Target, septicolysin from Debaryomycetaceae (possibly one domain of the protein): MKLAEALRIRKDYLSRLRQLESRINDNCSVQEGDEPAENPNELIEQYMSLSSELSNLICNINLSNTQIKFLFGNHEEPKSMTQALAERDQYIRNIEVIRNTTKKGVIKRDMYSRSEIKFVSTVKVKDYQHLLDKLAQQLRILDTKIQEQNWLSDLITEVT
Starting binder, a 90-residue minibinder: NHGGNLKLSDEQEKAIRQIFEGVNNHDEEKVGEAYKKLRKLSDNEDLYIKLVQGADKLMALQDKLEPDEPVSEEDVEKVYDAAIKDIRAL

The predicted pose of the binder on its target:
């Protein structure tokens, strides 16, 4: 099984667990004189069985992420999928803080207080907007390489 | 500049089509092989960005269906044609 498909199955398991939780909640109590549409004890057994399967899949995905290596970014040698995912998160964090900084710098430059207190920008908004464009492009390239690699790599399973 | 003009070889178009068909049919080996072939033919990162965006749209359509139920050939062709148009505009 490819890592891309394993990630899709994980998403399906999470969705099915949420649906089972909702069905359990709908059947835990009923109006006096009524019966539940489904047996909540059977639904809980199904939930716990699927939850165990999800835990095994998560372990195998995490194992695979540490062992899969490929070239990305400016690295001269292959690095792990774990490293690629961490660098993707770093791009997201840096973009968000810089976007918020430029947004607040522009707003402060265009605003004044009726109490005669003036706000001024303390940041070079134009330079940070250029940096945002570069970081956004690098993030798109990295994310594209990660998604491609998910189709190239087999899920590594460890038998316990 | 104005209006991209990226030319795709027949081999490149065939590999891109194989990715969309493989994703729709859950043929994981076909998808992986098609990516390997395409990387030997093109290093254009913007092409891969547009390709992945198109594949994500196809997978979003699959999420609305039963497991292993393929998206209709008509809808696959629409998503493929949109992705090819975006790639050619580079």
């Amino acid at each position: 099984m490819k890592l891309a498909e394993a990630l899709r199955i994980r998403k399906d398991y999470l969705s099915r667990l949420r649906q089972l939780e909702s069905r359990i909640n709908d059947n835990c109590s009923v109006q006096e004189g009524d019966e539940p549409a489904e047996n909540p004890n059977e639904l809980i057994e199904q939930y716990m069985s699927l939850s165990s399967e999800l835990s095994n899949l998560i372990c195998n995905i995490n194992l695979s992420n540490t062992q899969i290596k490929f070239l990305f970014g400016n690295h001269e040698e292959p690095k792990s999928m774990t490293q690629a995912l961490a660098e993707r998160d770093q791009y997201i964090r840096n973009i968000e803080v810089i976007r918020n900084t430029t947004k607040k710098g522009v707003i402060k430059r265009d605003m004044y207080s009726r109490s005669e207190i003036k706000f001024v920008s303390t940041v070079k908004v134009k330079d940070y907007q250029h940096l945002l464009d570069k970081l956004a492009q690098q993030l798109r390239i990295l994310d594209t390489k990660i998604q491609e690699q998910n189709w190239l790599s087999d899920l590594i399973t460890e038998v316990t | 500049n104005h209006g991209g003009n990226l030319k795709l070889s027949d081999e490149q178009e065939k590999a891109i089509r194989q990715i969309f068909e493989g994703v729709n049919n859950h043929d994981e080996e076909k998808v992986g092989e098609a990516y390997k072939k395409l990387r030997k033919l093109s290093d254009n990162e913007d092409l891969y960005i547009k390709l992945v965006q198109g594949a994500d749209k196809l997978m979003a359509l699959q999420d609305k269906l039963e497991p292993d139920e393929p998206v209709s050939e008509e809808d696959v062709e629409k998503v493929y044609d949109a992705a090819i148009k975006d790639i050619r505009a580079l």

The site on the target was formed mainly by two helical stretches. One, near the start of the chain, presented Ala4, Glu5, Arg8, Lys11, Asp12, Ser15, Arg16 and Gln19. The other, near its end, ran from Arg140 to Leu152 and combined charged residues, such as Asp143 and Glu148, with the greasy surfaces of Trp151 and Leu152. Arg88, Lys2 and Asp154 lay at the margins. The structures and the effects on binding described here were all computed, and however plausible they seem, none was measured. Each mutant was compared with the reference, the best design up to that point, which at first was the starting binder.

The first mutant combined p.Gly32Leu and p.Asp63Pro. In the reference, binder Gly32, on the second helix, lay at the edge of target Trp151 and Leu152, while Asp63, on the third helix, formed a salt bridge with target Lys11. The predicted effect was strongly negative, and the reference was kept. The model found no reliable placement for this mutant, so no new contacts could be read. Proline carries no charge to pair with Lys11, which may have contributed, but the two edits could not be separated.

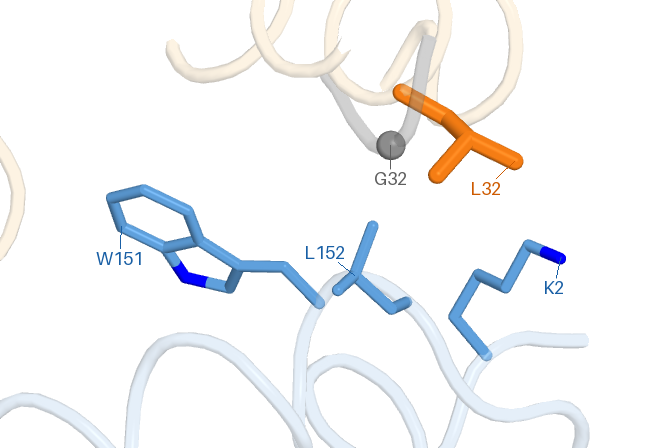
Close-up of p.Gly32Leu, with the old side chain in gray, the new one in orange and target residues Lys2, Trp151 and Leu152 in blue. Here and below, any dashes link polar atoms that lie close in one sampled model; a bond that most other predictions lack is treated as absent in the text.

The next mutant carried p.Tyr35Pro and p.Ile49Val. Binder Tyr35, on the second helix, packed against target Glu148 and Trp151; Ile49, on the third, packed against target Arg140. By the model, this mutant was far less likely to bind, and the reference stood. Its docked arrangement was again unresolved. Proline lacks the aromatic ring that had covered Trp151, a plausible source of loss, although the shared trial left the blame open.

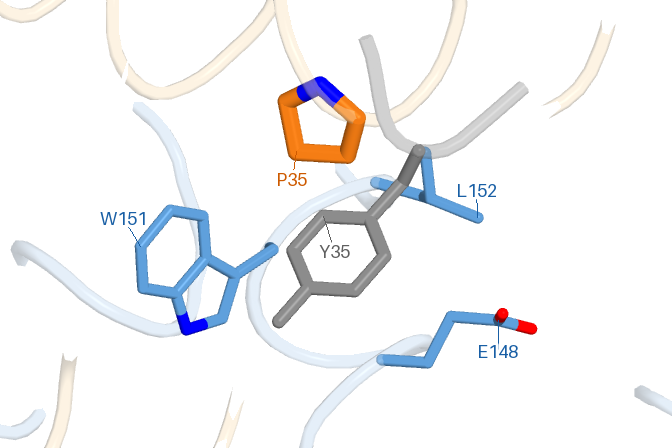
Close-up of p.Tyr35Pro, with target residues Glu148, Trp151 and Leu152.

In the mutant with p.Val31Trp and p.Asp56Thr, the first edit replaced a second-helix valine that packed on target Trp151. The second replaced a third-helix aspartate that only grazed target Gln147. The combination was computed to be highly unfavorable and was not carried forward. No dependable pose emerged. Tryptophan is much larger than valine and may have been too bulky for the space beside Trp151, but this remained an inference from a paired change.

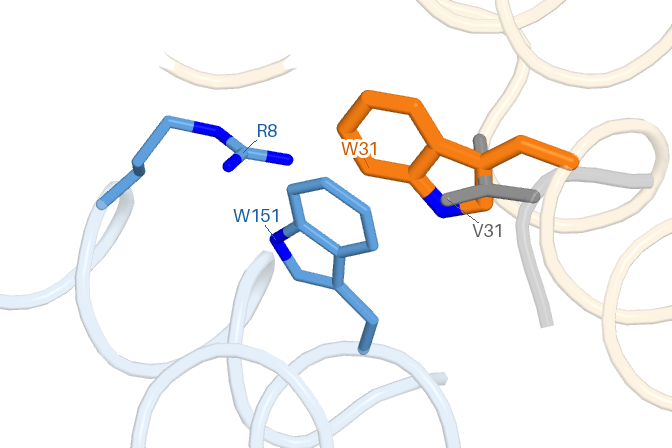
Close-up of p.Val31Trp, with target residues Arg8 and Trp151.

Two acidic residues were then shortened together, by p.Glu45Asp and p.Glu77Asp. Binder Glu45, on the third helix, formed a salt bridge with target Lys145, whereas Glu77, on the fourth helix, had no steady contact with the target. This mutant was superior by the score and became the reference. Asp45 gave up the salt bridge and packed against target Ile141, while neighboring binder Asp46 gained a hydrogen bond to target Gln137. The shorter side chain may have allowed this local rearrangement; the share owed to either edit was unknown.

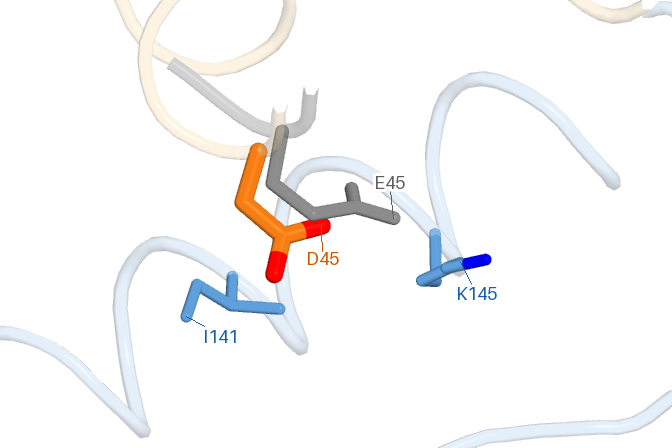
Close-up of p.Glu45Asp, with target residues Ile141 and Lys145.

A single edit followed, p.Ile49Val. In the new reference, binder Ile49 packed on target Arg140 and Thr144. The predicted effect was negative, and large, so isoleucine was retained. The mutant had no trustworthy docked pose. Valine is smaller by one carbon and offers less hydrophobic surface, which could have weakened the packing, though so small a change did not readily explain so large a predicted loss.

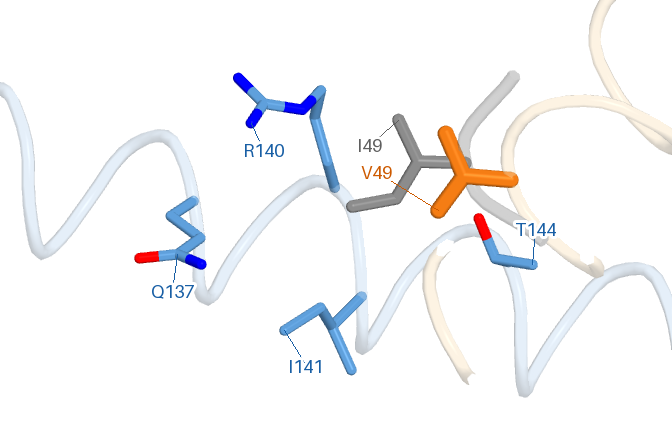
Close-up of p.Ile49Val, with target residues Gln137, Arg140, Ile141 and Thr144.

The mutant with p.Tyr35Arg and p.Asp63Lys altered two established contacts: binder Tyr35 against target Glu148 and Trp151, and the salt bridge between binder Asp63 and target Lys11. It was inferior by the score, by a wide margin, and the reference was unchanged. Its binding arrangement could not be modelled with confidence. Lysine at position 63 would have set a positive charge against Lys11 in place of an attraction, a likely penalty, but the contribution of each edit was not resolved.

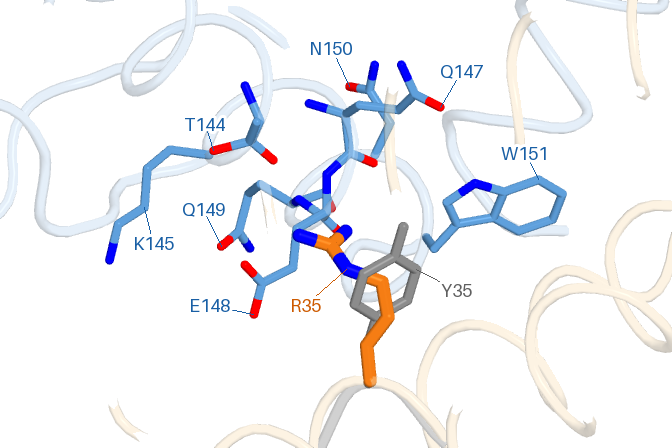
Close-up of p.Tyr35Arg, laid onto the earlier design's pose, with target residues Thr144, Lys145, Gln147, Glu148, Gln149, Asn150 and Trp151.

With p.Ile84Leu, the edit fell on the fourth helix, where binder Ile84 had no steady contact with the target. The mutant was nevertheless computed to be very unfavorable, and Ile84 was kept. No reliable pose was obtained. The contacts did not explain this result; an effect on packing within the binder was possible, but nothing in the interface showed it.

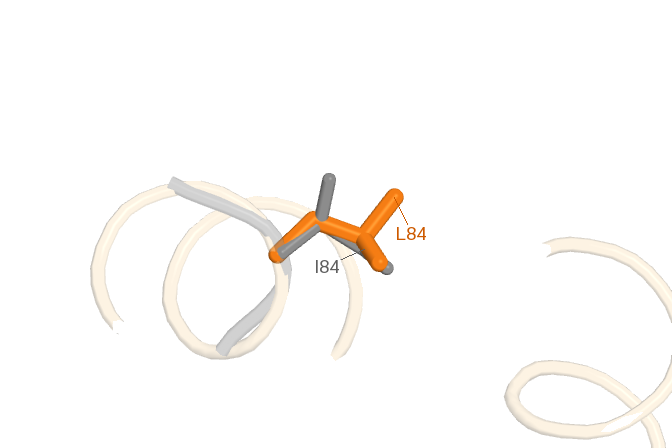
Close-up of p.Ile84Leu, laid onto the earlier design's pose, with no target residue close enough to be drawn.

Two tyrosines were replaced in the next mutant, by p.Tyr48Ile and p.Tyr80Leu. Binder Tyr48, on the third helix, made only marginal contact with target Thr144 and Glu148, and Tyr80, on the fourth, had none that was steady. The model judged this mutant more likely to bind, and it became the reference. Ile48 now packed on Thr144. Elsewhere, binder Glu28 gained a salt bridge with target Arg8 and packing on Ala4, and the backbone of His26 gained a hydrogen bond to Arg8. Binder Val23 lost its packing on Trp151, and Glu28 its hydrogen bond to the backbone of target Lys2. The smaller Ile48 may have let the binder settle differently, but the edits were not tested apart.

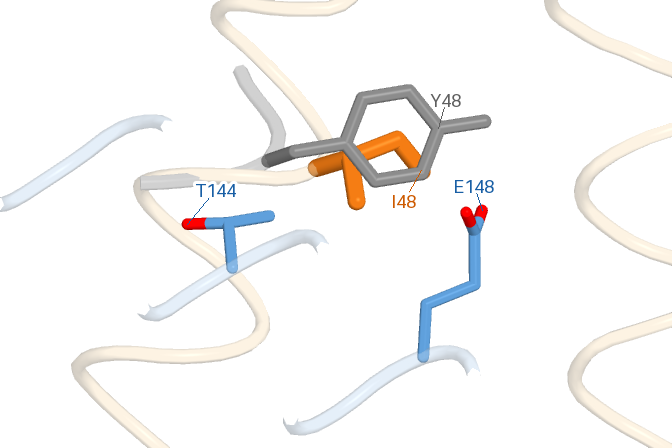
Close-up of p.Tyr48Ile, with target residues Thr144 and Glu148.

The following edit, p.Asp56Lys, reversed a charge on the third helix, where binder Asp56 had only brushed against target Gln147. Its predicted effect was positive, and the lysine was carried forward in a new reference. Lys56 packed on target Asp143 and formed a salt bridge with it, despite lying near the like-charged Arg88. Binder Glu29 also gained packing on target Lys2, while Ile48 lost its packing on Thr144. The attraction between opposite charges at Lys56 and Asp143 was the most likely reason for the gain.

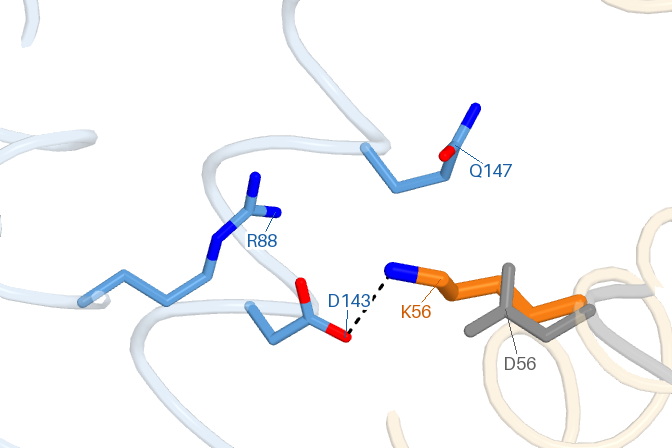
Close-up of p.Asp56Lys, with target residues Arg88, Asp143 and Gln147.

A further mutant joined p.Ile19Tyr with p.Ile49Gln. Binder Ile19, on the first helix, was at the fringe of target Trp151, and Ile49 packed on Thr144. The pair was computed to be strongly unfavorable, leaving the reference in place. Tyr19 had no steady target contact, whereas Gln49 still packed on Thr144. The hydrogen bond from the His26 backbone to Arg8 and the packing of Glu29 on Lys2 were also lost. Glutamine's polarity may have suited this packing position poorly, but the effects of the two edits were mixed.

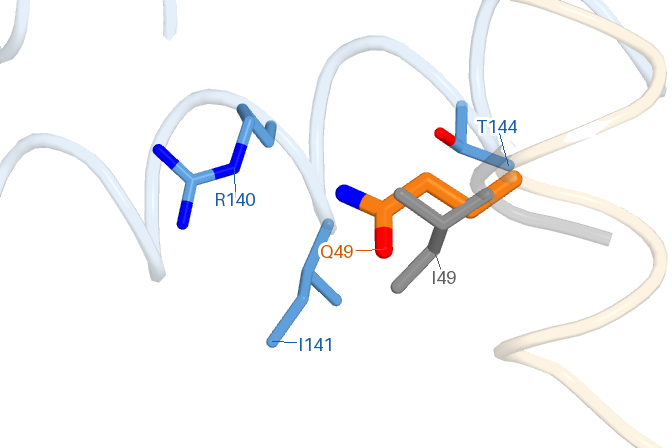
Close-up of p.Ile49Gln, with target residues Arg140, Ile141 and Thr144.

The next two edits were p.Val52Ala and p.Glu66Met. Binder Val52, on the third helix, packed on target Thr144, Gln147 and Trp151; Glu66, in a loop, made a hydrogen bond to target Gln19. This mutant was less likely to bind, by the model, and was set aside. Ala52 retained only the packing on Thr144, and Met66 merely skimmed Gln19. The smaller alanine and the nonpolar methionine each plausibly cost contact, in unknown proportion.

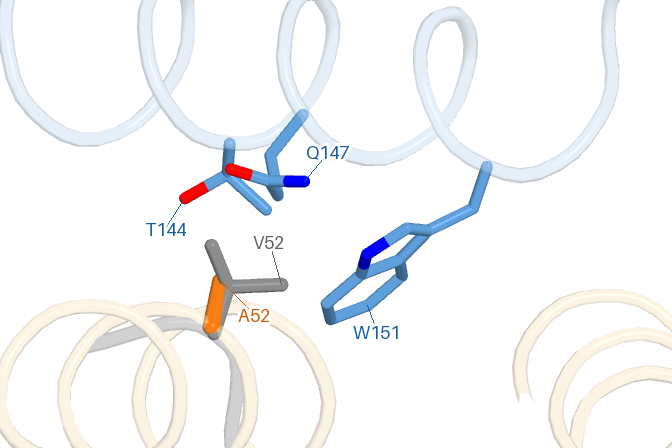
Close-up of p.Val52Ala, with target residues Thr144, Gln147 and Trp151.

Position 19 was then changed alone, by p.Ile19His, from an isoleucine that lightly touched target Trp151. The mutant was inferior by the score, and the reference was retained. His19 actually packed on Trp151, but the His26 backbone bond to Arg8 and the contact of Glu29 with Lys2 disappeared. The added contact evidently did not offset the predicted loss, perhaps because histidine is more polar than isoleucine.

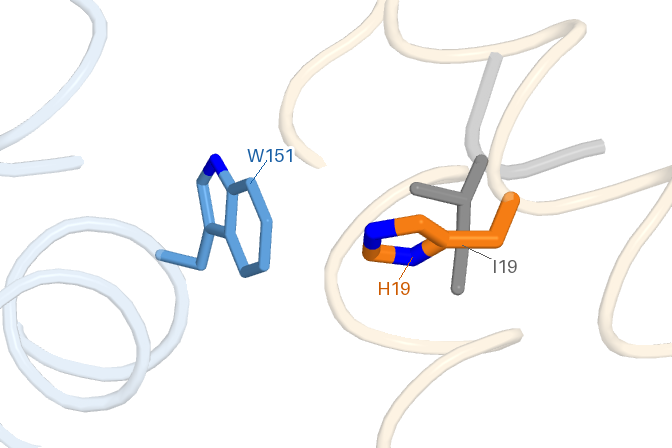
Close-up of p.Ile19His, with target residue Trp151.

In the mutant with p.Ile19Ser and p.Val52Leu, the same marginal isoleucine was changed together with the valine that packed on target Thr144, Gln147 and Trp151. The predicted effect was negative, and neither edit was adopted. Leu52 preserved all three contacts, while Ser19 made none that was steady. Binder Glu28 gained packing on Trp151, but Tyr35 lost its hydrogen bond to Glu148 and the His26 backbone its bond to Arg8. Serine's small, polar side chain may have been the weaker substitution, though the pairing left this unproven.

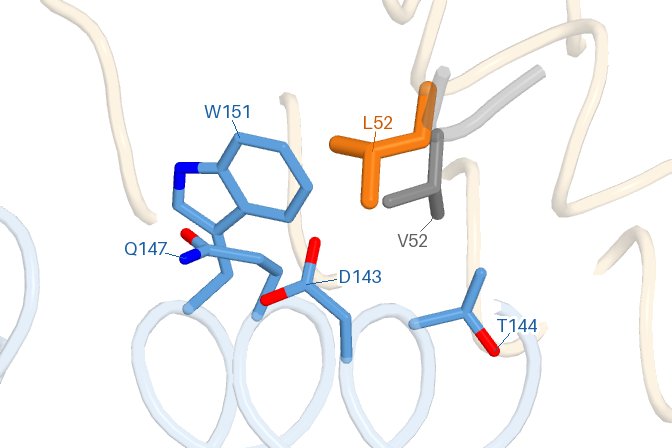
Close-up of p.Val52Leu, with target residues Asp143, Thr144, Gln147 and Trp151.

The pair p.Tyr35Arg and p.Asp63Lys was tried again on the newer reference. Here binder Tyr35 had a hydrogen bond to target Glu148 and packed on Glu148, Trp151 and Leu152, while Asp63 still paired with Lys11. The mutant again proved far inferior by the score, and the reference did not change. It had no settled pose. The like charges of Lys63 and Lys11 remained a plausible cause, alongside the loss of the aromatic ring at position 35.

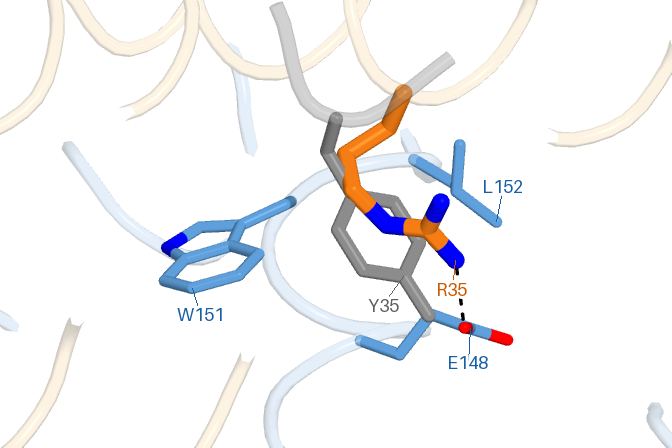
Close-up of p.Tyr35Arg, with target residues Glu148, Trp151 and Leu152.

The mutant with p.Ile48Asn and p.Lys56Arg began from an isoleucine at the edge of target Thr144 and a lysine in a salt bridge with target Asp143. It was computed to be unfavorable, so both original residues stayed. Arg56 kept the salt bridge and added packing and a hydrogen bond to Gln147; Asn48 had only slight contact with Thr144 and Glu148. However, binder Arg39 lost its salt bridge with Glu148, and Glu29 its packing on Lys2. These distant losses may have outweighed the gains at Arg56, but neither edit could be held responsible alone.

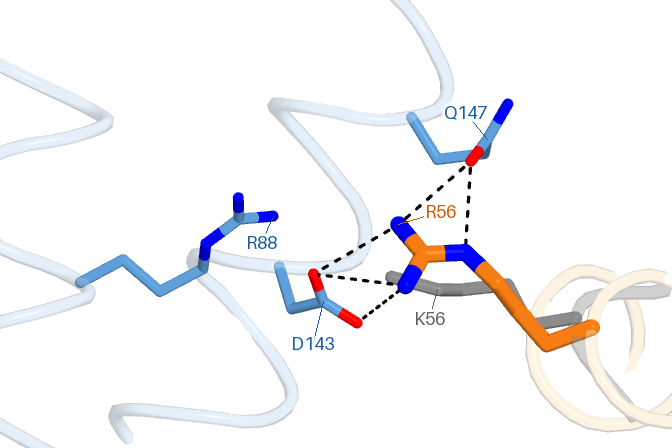
Close-up of p.Lys56Arg, with target residues Arg88, Asp143 and Gln147.

Two neighboring glutamates on the second helix were exchanged by p.Glu28Asp and p.Glu29Arg. Binder Glu28 packed on target Ala4, Glu5 and Arg8 and formed a salt bridge with Arg8, although it lay near the like-charged Glu5. Glu29 packed on Lys2 close to the acidic Asp154. By the model, the mutant was less likely to bind, and it was not carried forward. Asp28 kept the salt bridge but lost packing on Ala4 and Arg8, and Arg29 had no steady target contact. Aspartate's shorter side chain offered a reasonable explanation for part of the lost packing.

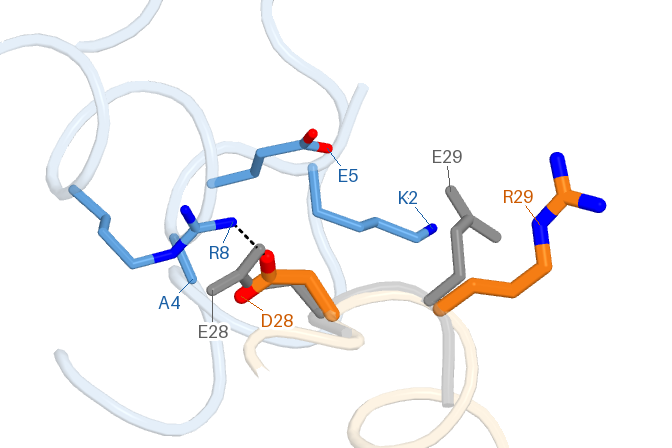
Close-up of p.Glu28Asp and p.Glu29Arg, with target residues Lys2, Ala4, Glu5 and Arg8.

The edit p.Tyr35Glu tested position 35 by itself, again replacing the tyrosine that packed on target Glu148, Trp151 and Leu152 and hydrogen-bonded to Glu148. The predicted effect was negative and large, and tyrosine was kept. No dependable pose was found. Glutamate would have removed the aromatic surface and brought a negative charge toward Glu148, both likely to be unfavorable.

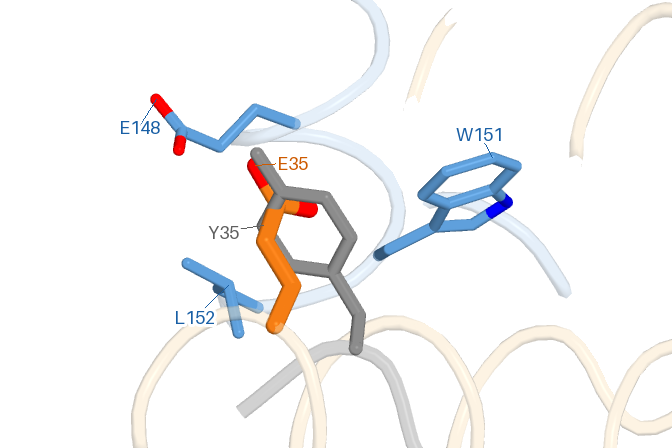
Close-up of p.Tyr35Glu, laid onto the earlier design's pose, with target residues Glu148, Trp151 and Leu152.

The best design was therefore the reference established by p.Asp56Lys, which also carried p.Glu45Asp, p.Glu77Asp, p.Tyr48Ile and p.Tyr80Leu. It was far superior to the starting binder by the score, and its interface was modelled with confidence.

Best design: NHGGNLKLSDEQEKAIRQIFEGVNNHDEEKVGEAYKKLRKLSDNDDLIIKLVQGAKKLMALQDKLEPDEPVSEEDVDKVLDAAIKDIRAL

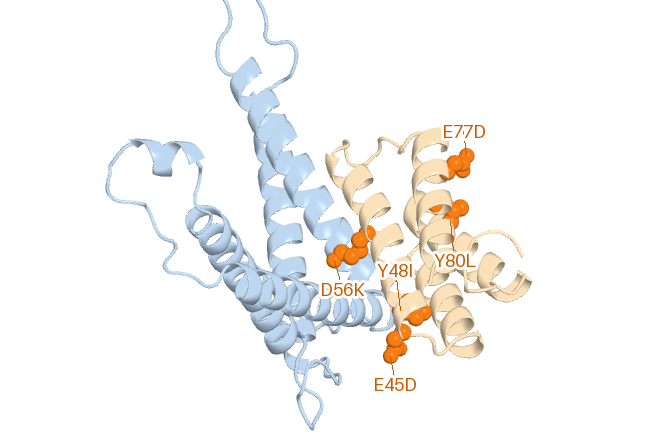
The whole final complex, with the target in pale blue, the binder in pale orange and the side chains that differ from the start as orange spheres.

Taken together, the predictions favored a binder that covered Trp151 and Leu152 while matching the charges around them. Position 35 called for tyrosine: proline, arginine and glutamate all accompanied large predicted losses, and glutamate did so alone. Position 49 favored isoleucine, since even valine was strongly unfavorable by itself. At position 52, a hydrophobic side chain large enough to reach Thr144, Gln147 and Trp151 appeared useful; leucine kept those contacts, but its own effect was not isolated. Isoleucine was also preferred at position 19, where histidine alone was inferior.

Among the charged positions, lysine at 56 had the clearest support, through its predicted pairing with Asp143. Asp63 opposite Lys11 and Glu28 opposite Arg8 looked worth keeping, as did Arg39 opposite Glu148, though none of these was tested by a single edit. The predictions advised against placing negative charge at position 35 near Glu148, and they gave reason for caution about positive charge at position 63 near Lys11. They also cautioned against treating residues remote from the target as free to change, because p.Ile84Leu was strongly unfavorable without any interface contact to explain it.